Interviewer: The starting design is a nanobody against CyaY, an iron-sulfur cluster assembly protein from Colwellia.

Target: MNDSQYNLLADEIILQIEEAIEDCGTDIDYEGVGGMLTLTFKSGSKVIINKQAPLQEIWVATKFNGHHFQCEDGQWTDKRGGGELWQFLSKAISIQADTEITISAG

Nanobody: EVQLVESGGGLVQAGGSLGLSCSASGLTGSIDYMGWYRQAPGKQREFVARIFSDGDTDYADTVKGRFTISRDNAKNTVYLQMNSLKPEDTAVYYCSSLLIIEGQYWGQGTLVTVSS

Co-folded model of the target and the binder:
């Protein structure tokens, strides 16, 4: 995957996450700046989604851990235990929002 | 204040070896990984190697088998052993630390020059 392809895919997935958070029905604040999306929960805890272009990864930081997602065949996966991105995000967001939330690409 | 200080850079002949170290101080959060990037003149900064908090390592394909990253947790220090050096390895090498929530920090860089 070349740099242009990575940037297109990474920008697309970050936008999709932002839209899913906006539409999820739970009051989660979000702010997108320069390839970084920050989610802030009622508790004050955060989830950060950020581009890591030299690694061609999306970094997701939860309250407890960082996870590194790579895109293969249109799917973002963390091979170090995080699994598929949307399933991971749904779990992480549910924990930090203290309510069950499921988000998906649409 | 988070500070990363690299050392060990210098001039070395092709086929030679060089060891880099990076000392971290002022760490205010949990470390996701520490690692090394490099930037040759006129090129973009590229990934070299990283070591995660659990000890797992990753290497760029261009350095696999030649470079070894390691860590001393007691000293908050990461090392890069570079063997079988090539002129193409000439670059400024930057230490980096990725802290959970706080993000990425960089050292000032150390120059490695590999002469033919």
């Amino acid at each position: 995957m070349n740099d242009s392809q990575y940037n297109l895919l990474a920008d697309e997935i970050i936008l999709q996450i932002e839209e899913a958070i906006e539409d999820c029905g739970t009051d989660i604040d979000y702010e997108g700046v320069g390839g970084m999306l920050t989610l802030t929960f009622k508790s004050g805890s955060k989830v950060i989604i950020n581009k890591q272009a030299p690694l061609q990864e999306i970094w997701v930081a939860t309250k407890f851990n960082g996870h590194h997602f790579q895109c293969e065949d249109g799917q973002w996966t963390d091979k170090r235990g995080g699994g598929e991105l949307w399933q991971f995000l749904s779990k992480a967001i549910s924990i930090q929002a203290d309510t069950e939330i499921t988000i998906s690409a649409g | 204040e988070v500070q990363l200080v690299e050392s060990g850079g210098g001039l070395v002949q092709a086929g030679g070896s060089l060891g880099l170290s990076c000392s971290a101080s002022g760490l205010t959060g949990s470390i996701d990984y520490m690692g090394w990037y490099r930037q040759a003149p006129g090129k973009q900064r590229e990934f070299v190697a990283r070591i995660f908090s659990d000890g797992d390592t990753d290497y760029a394909d261009t350095v696999k088998g030649r470079f070894t990253i390691s860590r001393d947790n007691a000293k908050n220090t990461v090392y890069l052993q570079m063997n079988s050096l090539k002129p193409e390895d000439t670059a400024v090498y930057y230490c980096s630390s990725l802290l959970i929530i706080e993000g990425q920090y960089w050292g000032q860089g150390t120059l490695v020059t590999v002469s033919s």

With each chain numbered sequentially, how does it sit?

Designer: It lies across the target's strands and adjoining loops. In CDR1, D32 hydrogen-bonds to target W59 and H68. CDR2 forms salt bridges, R50 with target E57, and D54 and D56 with target R80. CDR3 lays L98, I100 and I101 against target W59, N65 and I48, while framework Y37 and F47 cover target P54 and L55. All structures and outcomes here are model predictions, so experiments might disagree.

Interviewer: The first round mutates the binder with F52I, D56W and L98K. What happens?

Designer: F52 rests on target H68 and R80, D56 pairs with R80, and L98 touches W59. The variant underperforms in silico, with no reliable pose. Losing a salt bridge may contribute, but the mutations aren't separated.

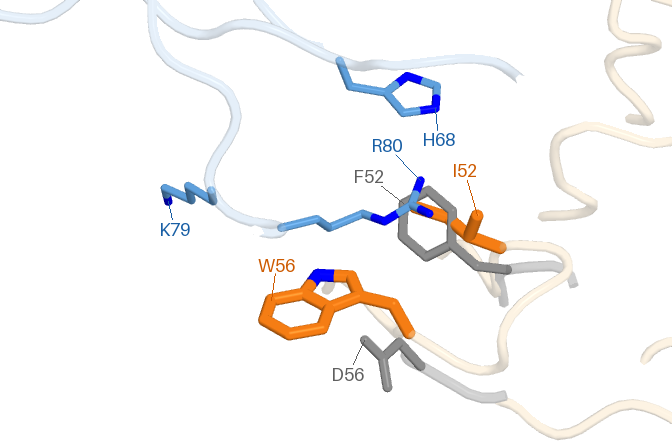
F52I and D56W near target H68, K79 and R80, with old side chains gray, new ones orange and target residues blue. Dashes in these pictures mark polar contacts in a single prediction; the discussion ignores those that don't recur across predictions.

Interviewer: And F52Y alone, adding a hydroxyl to the ring against target H68 and R80?

Designer: It is predicted to diminish binding, so the starting design stays. No convincing pose emerges to explain why.

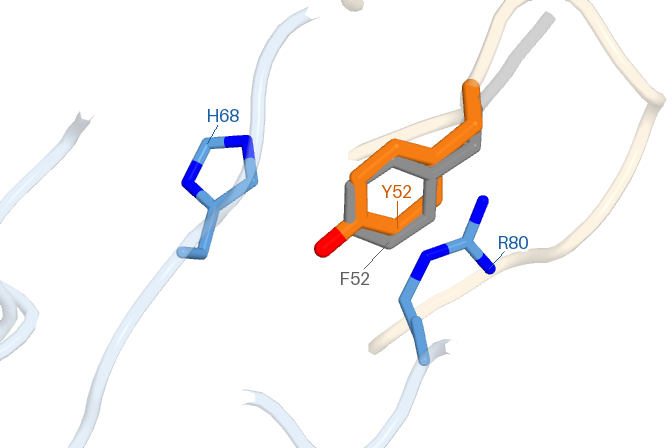
F52Y beside target H68 and R80.

Interviewer: What about I100L, where isoleucine meets target N65?

Designer: It outperforms in silico and becomes the current lead. Leucine keeps N65 and adds target A61, perhaps because branching farther from the backbone fits this spot better.

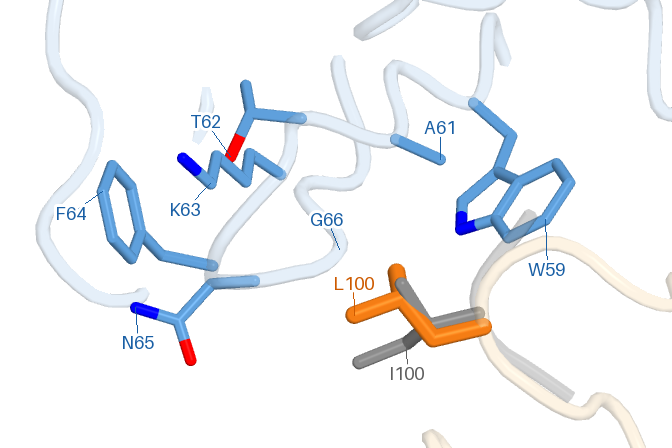
I100L with target W59 and the stretch from A61 to G66.

Interviewer: Next come G29S, Y33E and F52Y. What do they replace?

Designer: G29 has no consistent contact, Y33 leans on target H68, and F52 on H68 and R80. Together they are predicted to boost binding greatly, and all carry forward. E33 hydrogen-bonds to H68, Y52 touches R80, and S29 stays uninvolved. Binder D32 trades its H68 bond for one to the target's G66 backbone, and binder Q104 bonds to target N50. This rearranged polar network plausibly helps.

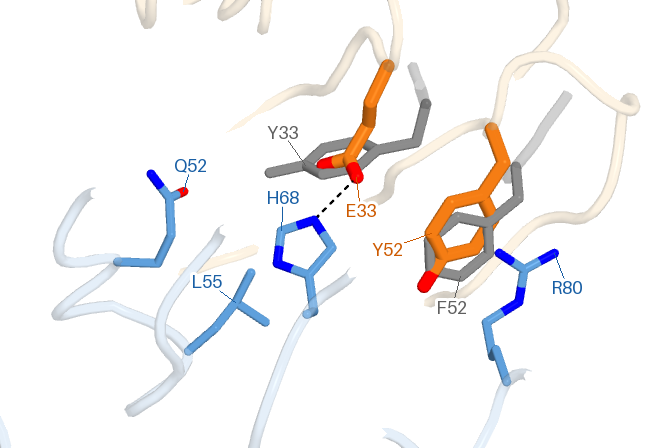
Y33E and F52Y among target Q52, L55, H68 and R80.

Interviewer: Suppose Y52F reverts the tyrosine lying on target R80?

Designer: Predicted binding is essentially unchanged, and Y52 stays. Either ring contacts R80, suggesting the previous gain comes from Y33E, G29S or both.

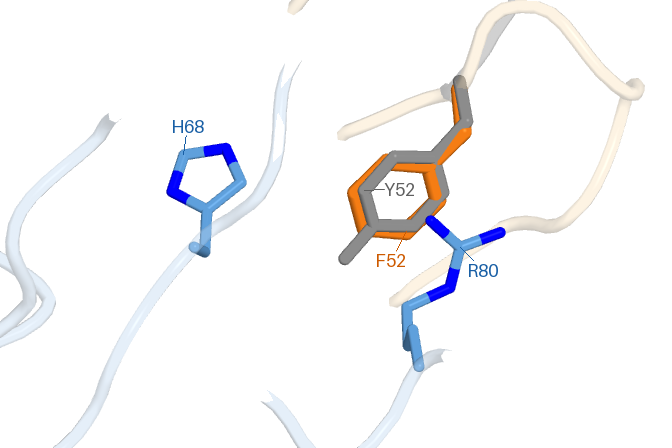
Y52F next to target H68 and R80.

Interviewer: How do D32K, R50M and Y52L fare?

Designer: D32 bonds to target W59 and G66, R50 pairs with E57, and Y52 covers R80. The trio badly underperforms in silico, without a dependable pose. Reversing one charge and removing another probably disrupts the polar pairing.

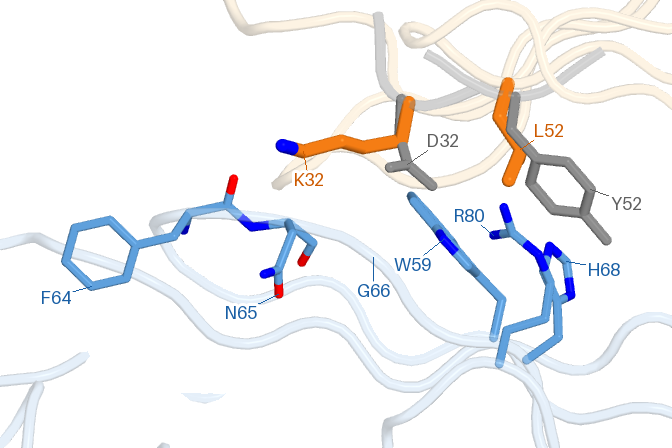
D32K and Y52L, overlaid on the earlier design's pose, near target W59, G66, H68 and R80.

Interviewer: And L98K by itself, replacing the leucine on target W59?

Designer: The model predicts diminished binding. Lysine keeps W59 and hydrogen-bonds to target Q52 and H68, but binder D32 and E33 lose packing on W59 and H68, respectively. The new bonds may not repay the cost of burying a charge.

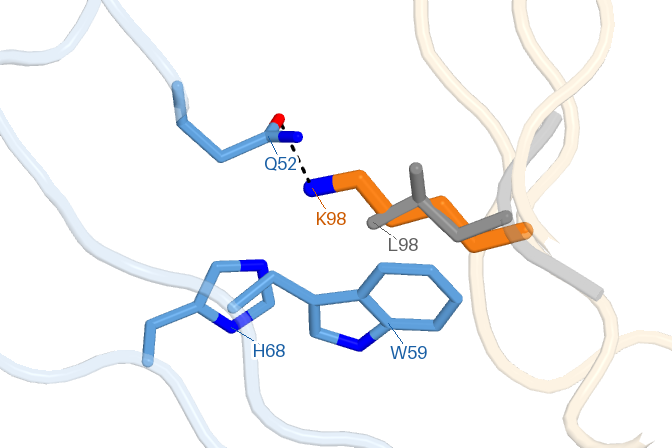
L98K with target Q52, W59 and H68.

Interviewer: What of D54Y, L100I and G103R?

Designer: D54 pairs with target R80, L100 touches A61 and N65, and G103 grazes M36, I48 and W59. Predicted binding is sharply diminished, and the pose is uncertain. The variant removes a salt bridge, undoes an earlier gain and adds bulk, any of which could matter.

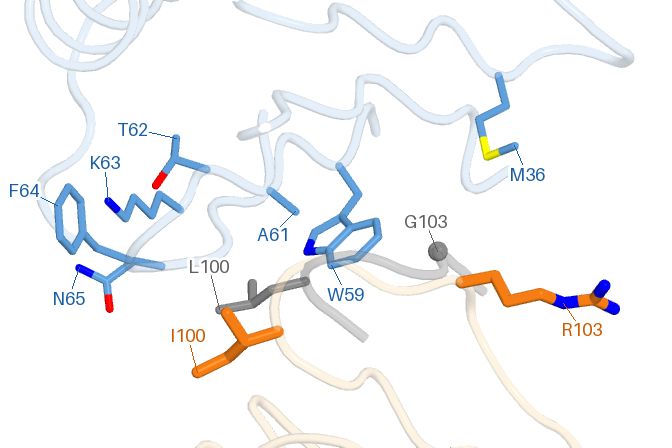
L100I and G103R near target M36, W59, A61 and N65.

Interviewer: Then D32I, R50I and G103S?

Designer: These replace the aspartate bonded to target W59 and G66, the arginine paired with E57, and that glycine at the margin. The variant falls far short of the current lead in silico and has no trustworthy pose. Isoleucine side chains can supply neither polar interaction, a likely cause.

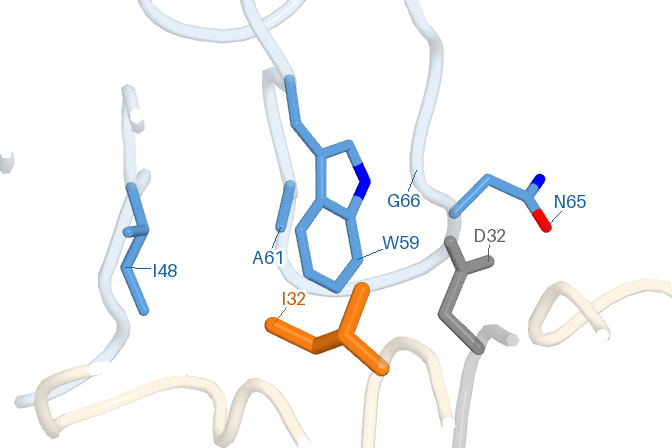
D32I near target I48, W59, A61, N65 and G66.

Interviewer: I101 now only brushes target K46 and I48. What does I101A do?

Designer: A boost in binding is predicted, making this the current lead. Alanine brushes the same residues, so the contacts don't explain the gain.

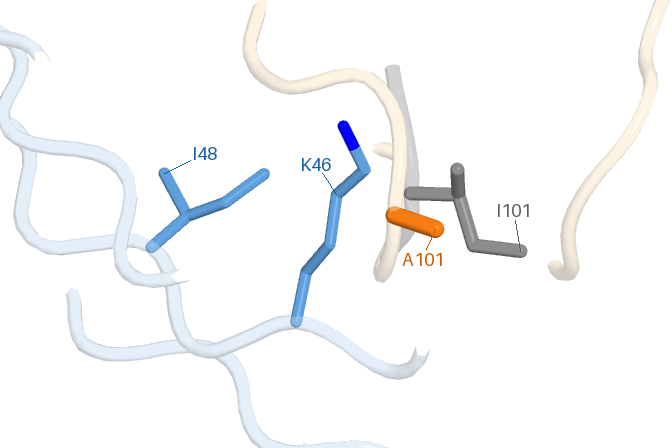
I101A beside target K46 and I48.

Interviewer: How about D32S, Y52T and A101I?

Designer: D32 holds target W59 and G66, Y52 rests on R80, and A101 skims K46 and I48. This set underperforms heavily in silico, leaving no credible pose. The shorter residues may not reach their partners, and restoring isoleucine undoes a gain.

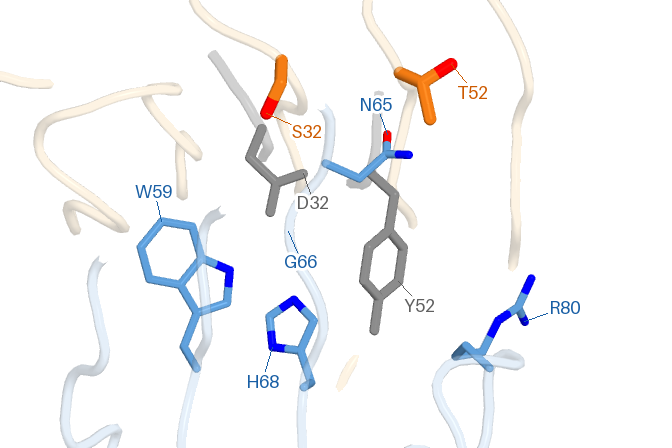
D32S and Y52T with target W59, N65, G66, H68 and R80.

Interviewer: L98I swaps the leucine on target W59 for its isomer. What follows?

Designer: Binding is predicted to diminish greatly. Isoleucine still touches W59, but binder D32 loses its bonds to W59 and the G66 backbone. Branching near the backbone may shift that arrangement.

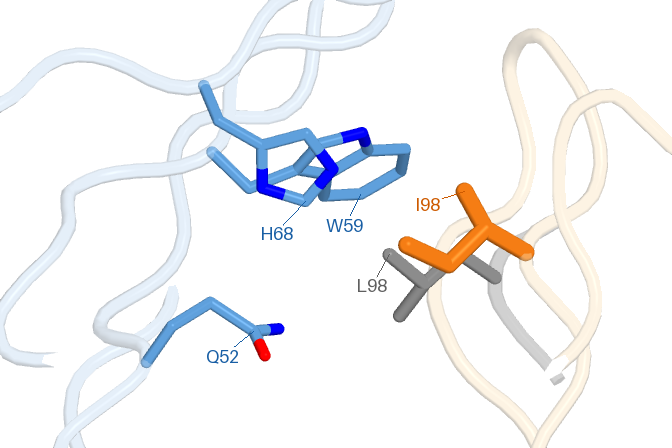
L98I among target Q52, W59 and H68.

Interviewer: And L98F, putting a ring in that leucine's place on W59?

Designer: It underperforms by a wide margin in silico. Phenylalanine touches target Q52, W59 and H68, yet binder D32 loses its W59 bond and its packing. Apparently the extra contacts come at the aspartate's expense.

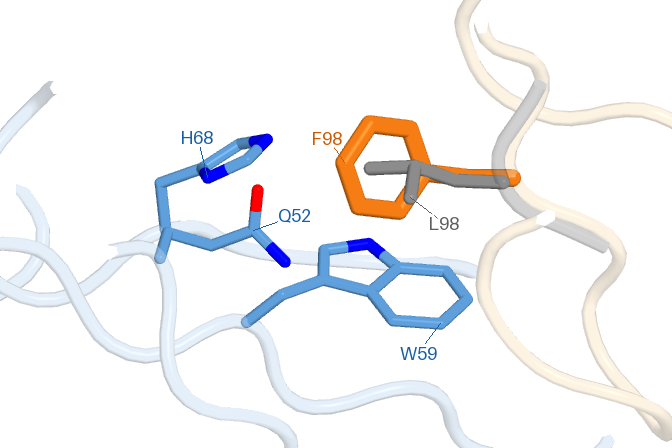
L98F against target Q52, W59 and H68.

Interviewer: What does D32V alone do to the bonds with target W59 and G66?

Designer: It is predicted to diminish binding severely. Valine cannot form them and just grazes W59 and N65. Binder L100 also loses target A61, and Q104 loses target N50, suggesting the aspartate steadies the wider interface.

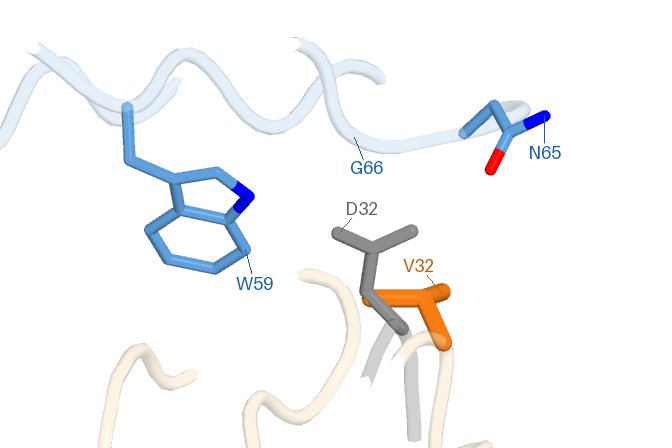
D32V near target W59, N65 and G66.

Interviewer: What happens with Y52L, L98Y and L100F?

Designer: Y52 sits on target R80, L98 on W59, and L100 on A61, F64 and N65. In silico, the combination greatly underperforms. L52 touches H68 and R80, and Y98 bonds to Q52, but F100 misses F64 and binder D32 loses G66. The larger rings may crowd the site, though no mutation is isolated.

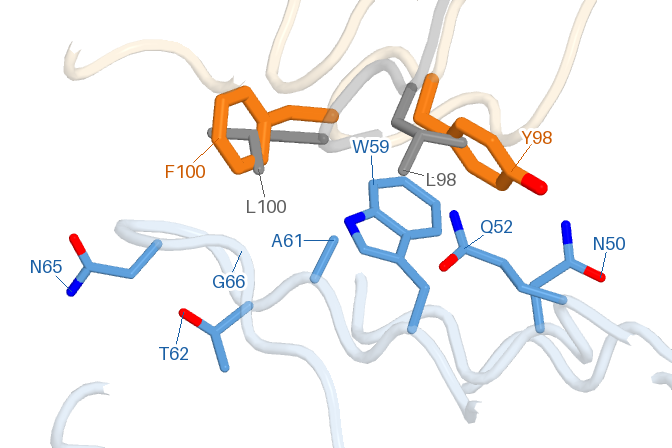
L100F and L98Y with target N50, Q52, W59, A61, N65 and G66.

Interviewer: And D32Y, L98F and L100F?

Designer: The originals contact target W59 and the stretch from A61 to G66. Predicted binding diminishes steeply. Y32 touches W59 without the aspartate's bonds, F98 spreads across Q52, W59 and H68, and F100 retains only N65. Added bulk seems a poor substitute for those bonds.

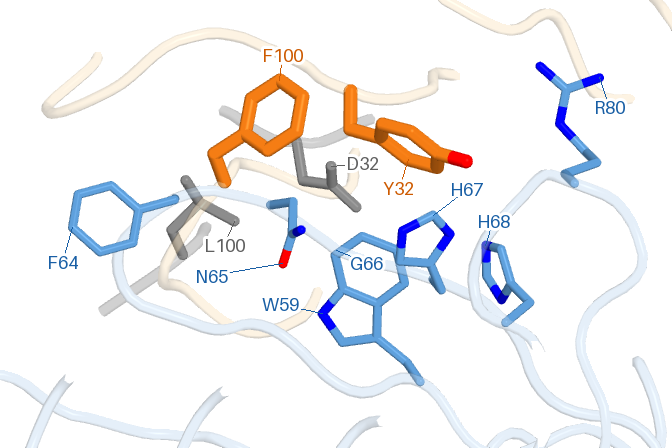
L100F and D32Y near target W59, F64, N65, G66 and H68.

Interviewer: What about E102T, where glutamate hardly reaches target I48?

Designer: It performs about equally in silico and isn't kept. Threonine skims target M36 and I48, and binder Q104 loses its bond to N50. The position appears peripheral.

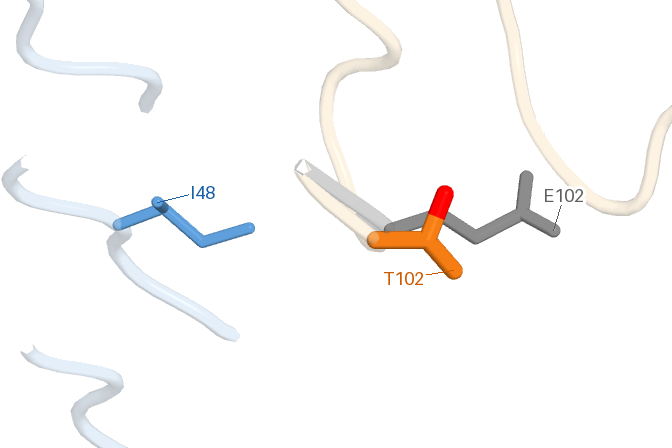
E102T beside target I48.

Interviewer: Which design is best overall?

Designer: The one carrying G29S, Y33E, F52Y, I100L and I101A. It far outperforms the start in silico, with a confidently predicted interface.

Final sequence: EVQLVESGGGLVQAGGSLGLSCSASGLTSSIDEMGWYRQAPGKQREFVARIYSDGDTDYADTVKGRFTISRDNAKNTVYLQMNSLKPEDTAVYYCSSLLLAEGQYWGQGTLVTVSS

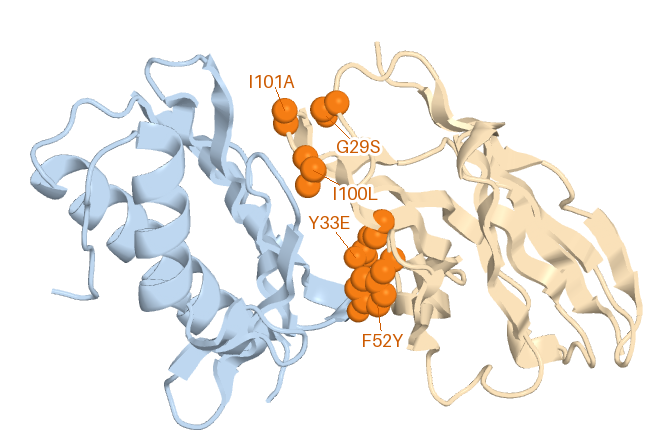
The final complex, with the target pale blue, the binder pale orange and changed side chains as orange spheres.

Interviewer: So what does this target want from a binder?

Designer: The predictions favor an aspartate at binder position 32, bonding to target W59 and the G66 backbone, and a leucine at 98 resting on W59. They also favor leucine at 100 against target A61, F64 and N65, and alanine over isoleucine at 101. Glutamate at 33 appears to suit target H68, though its benefit is never separated from that of S29. In that setting, either phenylalanine or tyrosine serves at 52.

The best design retains binder R50 for target E57, D54 and D56 for target R80, and the framework rings over target P54 and L55, though none is tested alone. The predictions argue against replacing D32 with a hydrophobic residue, or L98 with a charged, aromatic or beta-branched one. Extra contacts tend not to pay when they disturb D32.